Tuning a helical minibinder against a Rhizobiaceae response regulator

The target comes from a Rhizobiaceae response regulator with CheY-like receiver, AAA-type ATPase and DNA-binding domains. Its sequence: MLTNVTRRRLATEAMNQRVMIVEDEFLIALDVAETIEAMGLKVAGFANARKHALALAAYADIALVDVNLSDGRTGPEIGRELAEQYGITVVFMTGNPDDVEAGVKGSLGVLTKPVMPDVVEKTIDYAVANRLGGMAIVPRELKVFPQNH

The starting binder, a 63-residue helical miniprotein: LKELLKKAEKQAEEEREFIEEVAASASDRNSRETVEILEEALENFLDRLEEAIERELERERRQ

Predicted structure:
């Protein structure tokens, strides 16, 4: 009487990954959310400020974080806190990838806006695989930061 | 406009359901404070939706 429940739980766990969207541009956030849900994943919520991102952090596994938010260039610090304090897998989005040139320790990488739906999908697939110890192809569009082994 | 409303309503409904799940399992003050902050975030989302609708209606009025 083994393991079928465990196998179902692991498959359910992969499909229950939740993605937070830290983005203050309304239409971008909606388009990203639509793509995530089309993949069968769940959106943990939308944040446009540090306060909201930290409130969602306990309920999210992955975060897509815009580097520039309405209150300035606060995205990198938010992403660092999410990764370091909550173990969230962070991917940045930016109009200028030089803004995160040195990388943010603990983050997966950065995408250059505009981010097309297929790139969002490939990046989230990679992030899920990274979290669960799986194998996935690193999208060409993702500038990957150095990681510890 | 209609497409924007459908997308936004879907996302708002899903966030409400999530907040209700968090609230249903909340038994302490920290969890209730988290629910309040999440509700504020949802209200901000709805405010932005309202702004987007107003802009789209103004565009339609011009042409």
């Amino acid at each position: 009487m083994l393991t079928n429940v465990t196998r179902r739980r692991l498959a359910t766990e992969a499909m229950n990954q939740r993605v937070m969207i830290v983005e203050d541009e309304f239409l971008i956030a909606l388009d990203v959310a639509e793509t995530i849900e089309a993949m069968g994943l769940k959106v943990a919520g939308f944040a446009n400020a540090r306060k909201h991102a930290l409130a969602l952090a306990a309920y999210a596994d992955i975060a897509l974080v815009d580097v520039n938010l309405s209150d300035g260039r606060t995205g990198p610090e938010i992403g660092r806190e999410l990764a370091e304090q909550y173990g969230i897998t962070v991917v940045f989005m930016t109009g200028n990838p030089d803004d995160v040139e040195a990388g943010v320790k603990g983050s997966l990488g950065v995408l250059t806006k505009p981010v097309m739906p297929d790139v969002v999908e490939k990046t989230i697939d990679y992030a899920v695989a990274n979290r669960l110890g799986g194998m996935a192809i690193v999208p060409r569009e993702l500038k990957v930061f150095p990681q510890n082994h | 406009l209609k497409e924007l409303l459908k997308k936004a309503e879907k996302q708002a409904e899903e966030e409400r359901e999530f907040i209700e799940e968090v609230a249903a399992s909340a038994s302490d003050r920290n969890s209730r404070e988290t629910v309040e902050i999440l509700e504020e975030a949802l209200e901000n989302f709805l405010d932005r939706l309202e702004e987007a609708i107003e802009r789209e209606l103004e565009r339609e009025r011009r042409q």

The site on the target takes in one helical stretch (F26, L27, L30, D31, A33, E34, E37), another (K51, H52, A55, L56), and the loop residues V43, A44, G45, F46, N48 and Y59. Nothing here was measured in a lab: the structures and the verdict on each mutant are computer predictions. Each mutant is made from the best design so far and compared with it. We begin with the starting binder, which cannot be placed on the target with confidence.

What happens with L4Y, E15S and F18V in the binder's first helix, together with F45I in its second? The mutant comes out behind in the prediction. Neither it nor the starting binder has a reliable position on the target, so there are no contacts to explain the result. The starting sequence stays.

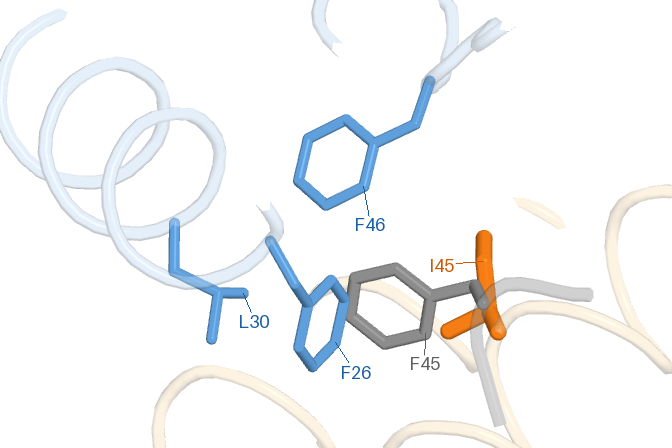
The binder's F45I with target F26, L30 and F46, showing the old side chain in gray, the new one in orange and the target's residues in blue. These views use one predicted model apiece and draw its polar contacts as dashes; the text counts only contacts that most of the models share.

What about E15M in the first helix and R48S in the second? This pair comes out ahead and is kept. Where there was no dependable arrangement, binder M15 now lies against target F46 and binder S48 against target F26. Removing charges beside aromatic rings plausibly helps, though the credit cannot be divided between the mutations.

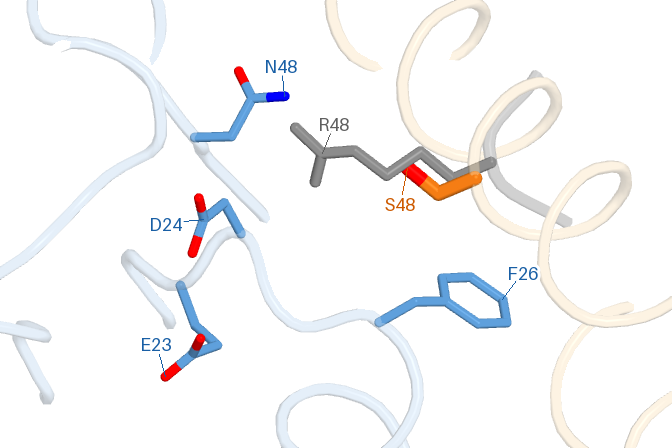
The binder's R48S with target E23, D24, F26 and N48.

How does Q11F, in the first helix, fare? The prediction puts it ahead, and it is carried forward. Binder Q11 rests on target L30 and F46 and hydrogen-bonds to target E37. Phenylalanine gives up that bond but covers a wider patch of the target: L30, A33, E34, E37, V43 and F46. Since this is the only mutation, the gain belongs to it, probably because a broad ring buries this largely nonpolar surface better than an amide does.

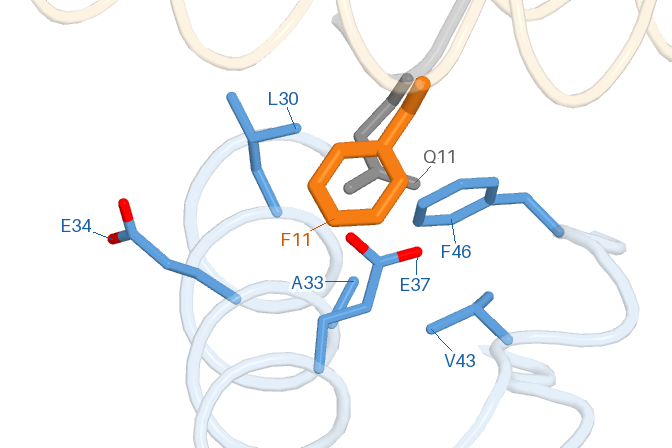
The binder's Q11F with target L30, A33, E34, E37, V43 and F46.

What do A8L and V22A, both in the first helix, do? They leave the design far behind in the prediction and are dropped. Beforehand, binder A8 grazes target F26 and L30, and binder V22 leans on target Y59. Afterwards the binder has no reliable placement. Leucine may crowd a tight spot, or the lost valine contact may matter; this mutant alone cannot say which.

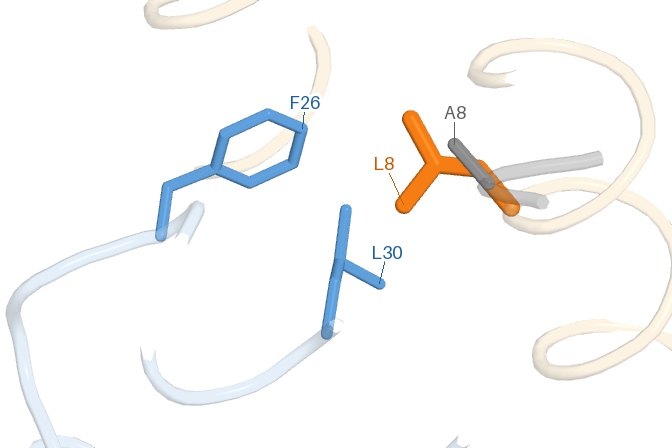
The binder's A8L with target F26 and L30.

What is the effect of L4A, near the start of the first helix? It comes out behind, so L4 stays. The leucine brushes target F26, L27 and L30, whereas alanine reaches only L30. Binder A8 settles against target F26, evidently without making up the difference. Even light nonpolar cover at this edge appears to count.

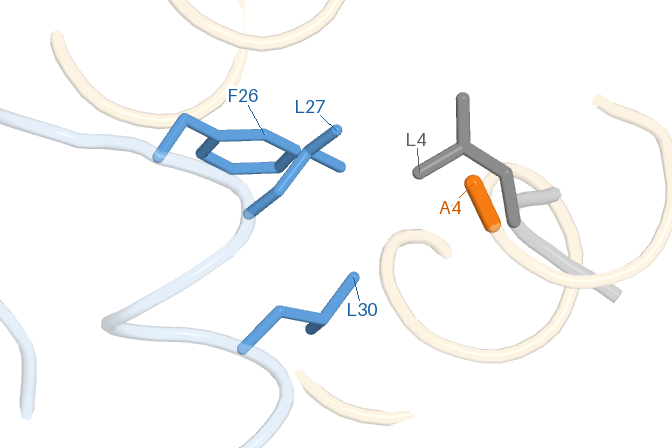
The binder's L4A with target F26, L27 and L30.

How does the second helix take T34I, L38A, N44D and L49H together? The mutant falls far behind in the prediction and is discarded. In the best design so far, binder T34 skims target A55 and Y59, binder L38 sits on target A55 and L56, binder N44 lightly meets target N48 and H52, and binder L49 rests on target F26. The mutant can no longer be placed confidently. Shrinking one packed leucine and making another polar are plausible causes, but neither is tested alone.

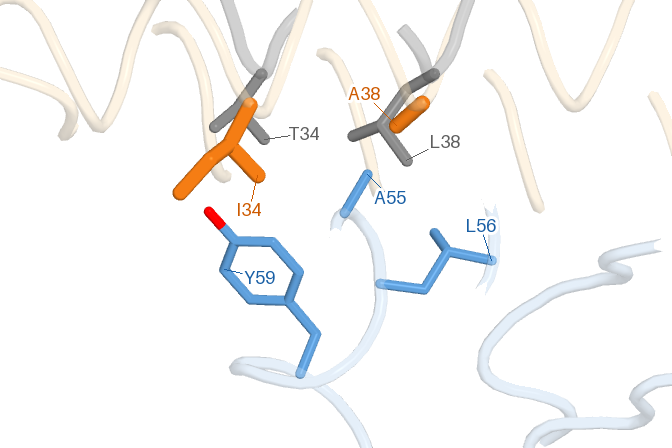
The binder's L38A and T34I with target A55, L56 and Y59.

What about L49M by itself, in the second helix? The prediction is about level, and leucine is retained. Methionine lies against target F26 just as leucine does, which suits another nonpolar side chain of similar size. Elsewhere, binder L4 and A8 gain packing on target L27 and F26 respectively, while binder K7 loses its salt bridge to target D31 and binder F45 leaves target L30. These shifts may offset each other.

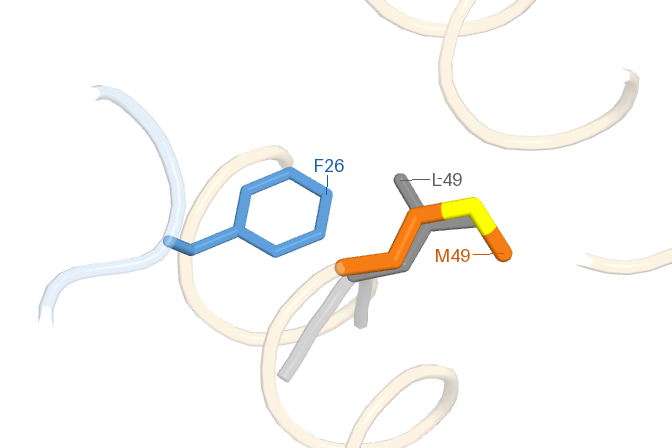
The binder's L49M with target F26.

What comes of F18L in the first helix with T34I and L49F in the second? The mutant finishes roughly even and is not adopted. Binder L18 takes over the phenylalanine's contact with target Y59, and binder F49 takes over the leucine's contact with target F26. Binder I34 grazes target A55 but not Y59. Binder M15 gains contact with target G45 and binder N44 a hydrogen bond to target N48, while the salt bridge from binder K7 to target D31 goes. Positions 18 and 49 seem to accept either leucine or phenylalanine.

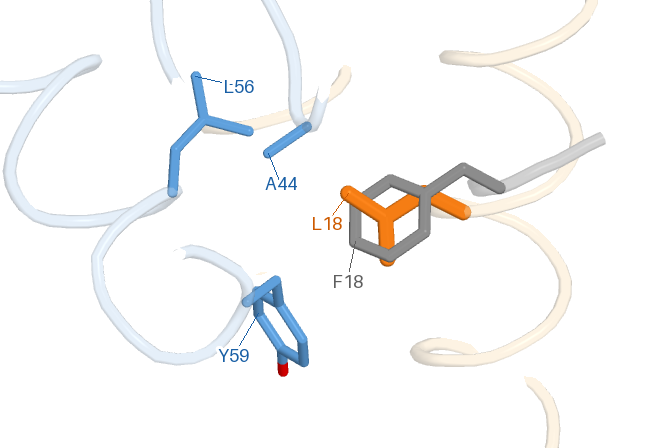
The binder's F18L with target A44, L56 and Y59.

What if F11R in the first helix is combined with T34I, L49P and A52V in the second? This comes out far behind in the prediction, and none of it is kept. With no trustworthy placement left, there is no counterpart to binder F11's broad patch, binder T34's light touch on target A55 and Y59, or the packing of binder L49 and A52 on target F26. Arginine brings a charge to a mostly nonpolar patch, proline disrupts helices, and valine adds bulk beside a ring. Any of these could be responsible.

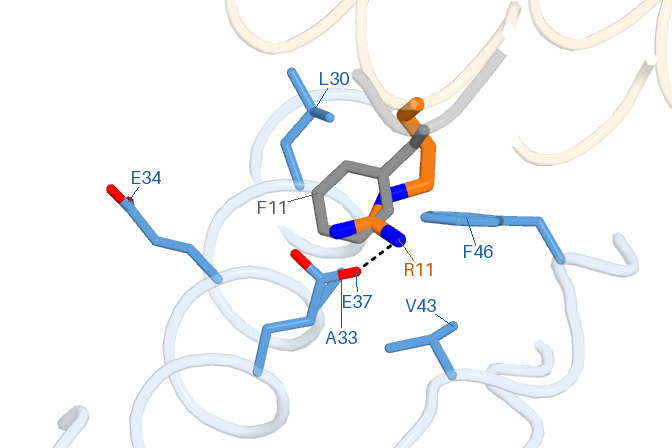
The binder's F11R with target L30, A33, E34, E37, V43 and F46.

How do K7R, F18L and E21F in the first helix fare with I37N in the second? They move the design ahead in the prediction, and all are carried forward. Binder R7 keeps the lysine's salt bridges to target D31 and E34 and its packing on E34, and also reaches target L30. Binder L18 holds on to target Y59, which binder F21 now brushes where glutamate had no steady contact. Binder N37 meets target K51, H52 and A55 more lightly than isoleucine did. Meanwhile binder M15 shifts from target F46 to G45, and binder F45 leaves target L30. Arginine's longer reach and the new ring are reasonable explanations, though neither is isolated.

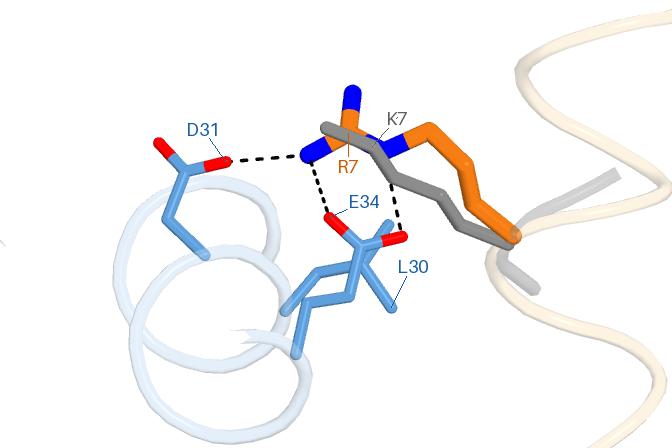
The binder's K7R with target L30, D31 and E34.

What results from F11L in the first helix and L49A in the second? The prediction places this mutant far behind, and it is set aside. Of the wide patch under binder F11, leucine keeps only target V43. Binder A49 still contacts target F26, as L49 did, and new packing by binder L4 on target F26 and L27 and by binder A8 on F26 does not rescue the design. The contacts point mainly to position 11, where being nonpolar seems insufficient without the ring's breadth, although L49A may contribute.

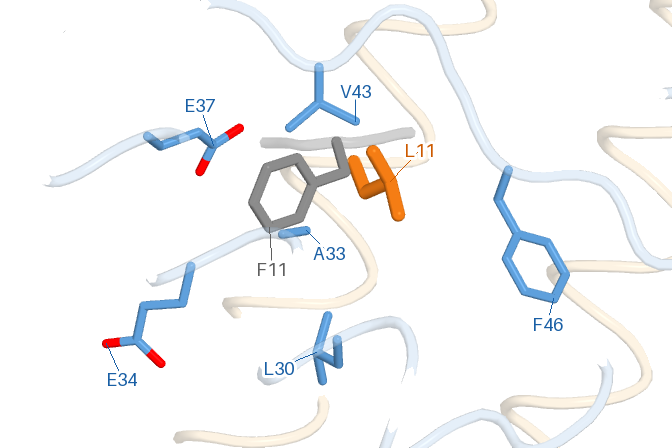
The binder's F11L with target L30, A33, E34, E37, V43 and F46.

What happens with A8G and V22A in the first helix and S48G in the second? The mutant comes out ahead and becomes the best design so far. Each smaller residue touches less: binder G8 grazes target L30 but no longer F26, and binder A22 and G48 loosen their packing on target Y59 and F26 respectively. However, binder F21 now rests properly on target Y59, and binder E40 gains a hydrogen bond to target H52. Trimming may let the helices seat better, even though glycine usually costs helix stability. V22A is tolerated here, which casts suspicion on A8L in the earlier pair, although F21 was absent then.

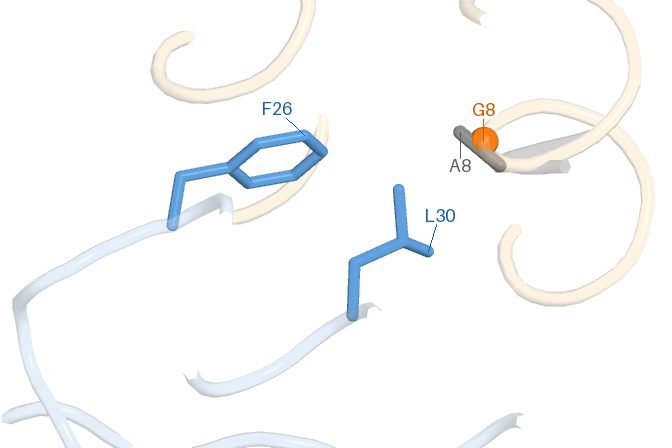
The binder's A8G with target F26 and L30.

What does T34I, in the second helix, do alone? It is about level in the prediction, so threonine remains. Both side chains lie against target A55, and the more hydrophobic one finds nothing new. This suggests that T34I was not what sank the earlier combinations containing it.

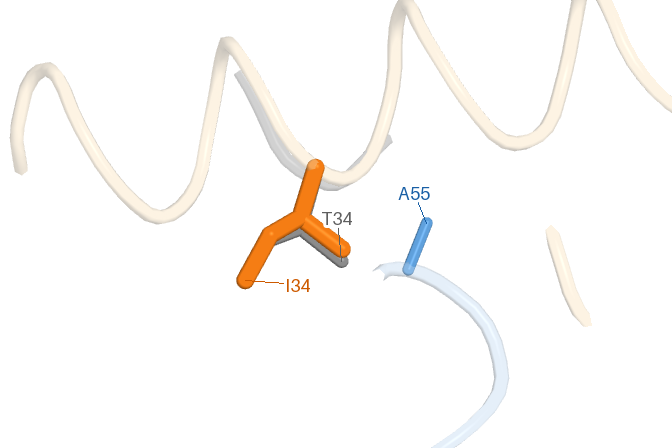
The binder's T34I with target A55.

How about L4I in the first helix with E40Q and F45Y in the second? This set comes out behind and is dropped. Binder I4 loses the leucine's light contacts with target F26, L27 and L30. Binder Q40 still packs on and hydrogen-bonds to target H52, but trades the salt bridge to target K51 for a hydrogen bond. Binder Y45 lies on target F26 and F46 as phenylalanine does, and binder N44 gains a hydrogen bond to target H52. The loss at position 4 echoes L4A, though the missing charge or the added hydroxyl could also cost something.

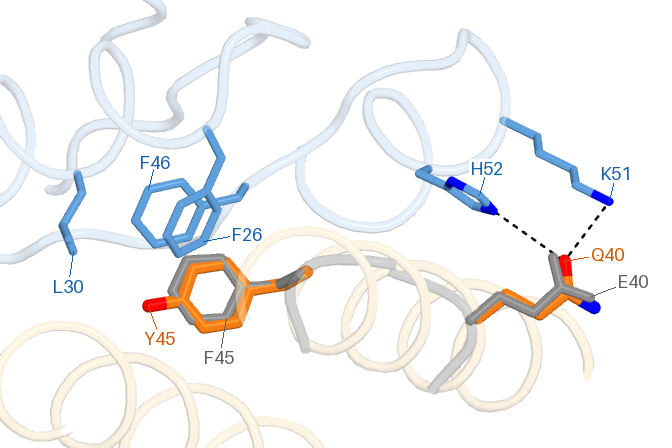
The binder's E40Q and F45Y with target F26, L30, F46, K51 and H52.

What is the effect of N37D, in the second helix? The prediction hardly moves, and asparagine stays. Either residue packs against target K51, and aspartate forms no salt bridge with it. Placing opposite charges near each other does not guarantee that they pair.

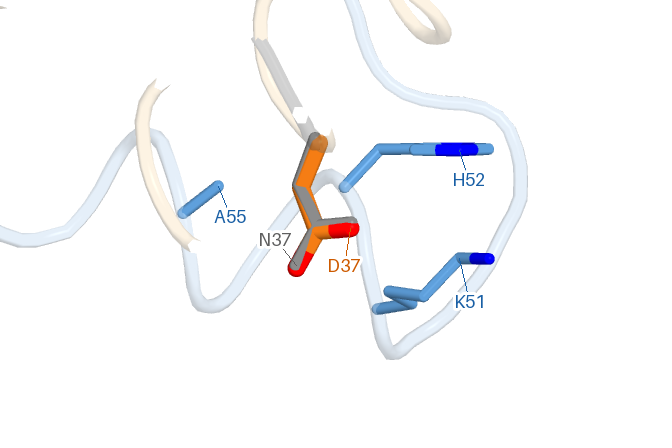
The binder's N37D with target K51, H52 and A55.

What do K6R and E14Q in the first helix do together with N44S and L49F in the second? They come out ahead in the prediction and are kept. Binder E14 sits close to the like charge of target E37, and glutamine replaces that repulsion with a hydrogen bond. Binder R6 grazes target E34, where lysine had no steady contact. Binder S44 gives up the asparagine's hydrogen bond to target N48 and only brushes target N48 and H52, while binder F49 keeps the leucine's contact with target F26. Binder M15 returns from target G45 to F46, and binder E40 loses its hydrogen bond to target H52. Relieving the charge clash is the most natural explanation, but E14Q is not tested alone.

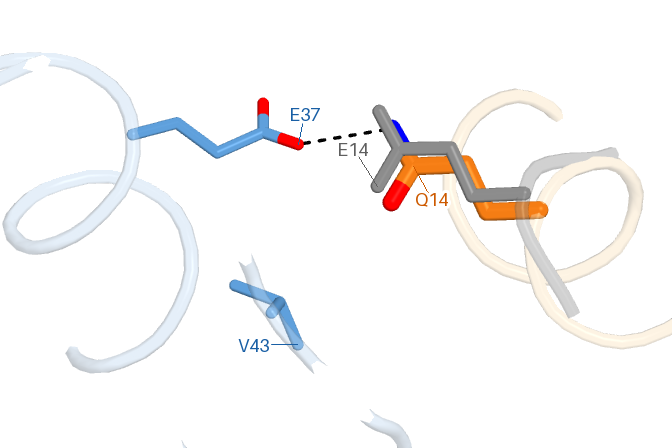
The binder's E14Q with target E37 and V43.

That mutant is the best design overall, far ahead of the start in the prediction and with a confidently modelled interface. Its sequence: LKELLRRGEKFAEQMRELIEFAAASASDRNSRETVENLEEALESFLDGFEEAIERELERERRQ

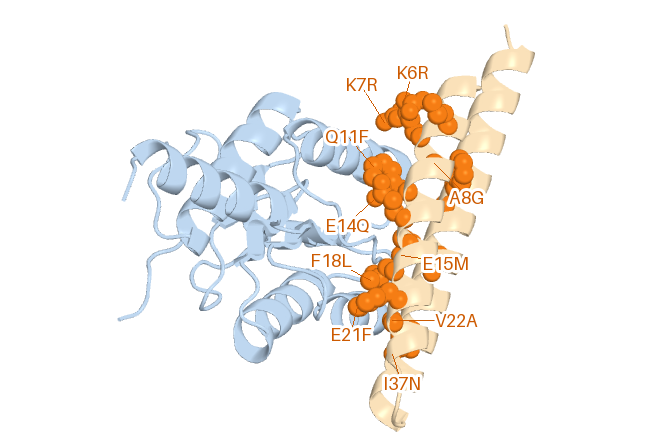
The whole final complex, with the target in pale blue, the binder in pale orange and the side chains that differ from the start as orange spheres.

What does this target want from a binder? Above all, the predictions favor a broad aromatic ring at binder position 11, spread over target L30, A33, V43 and F46 and the adjoining glutamates. Nonpolar side chains surround it: binder M15 on target F46, binder F45 on target F26 and F46, and binder F49 and A52 on target F26. Further along, binder L18 and F21 cover target Y59, and binder L38 covers target A55 and L56. Leucine, methionine and phenylalanine all appear acceptable at position 49, while the swaps tried at 34 and 37 on their own make little difference.

Around that core, the predictions favor complementary polar groups: binder R7 against target D31 and E34, binder K10 and neutral Q14 against target E37, and binder E40 against target K51. They also favor keeping leucine at binder position 4, and small residues at 8, 22 and 48. Bulk at 8, an acid at 14, a smaller or charged residue at 11, alanine at 38, and histidine, proline or alanine at 49 are best avoided, bearing in mind that these warnings rest on mutants with several changes at once.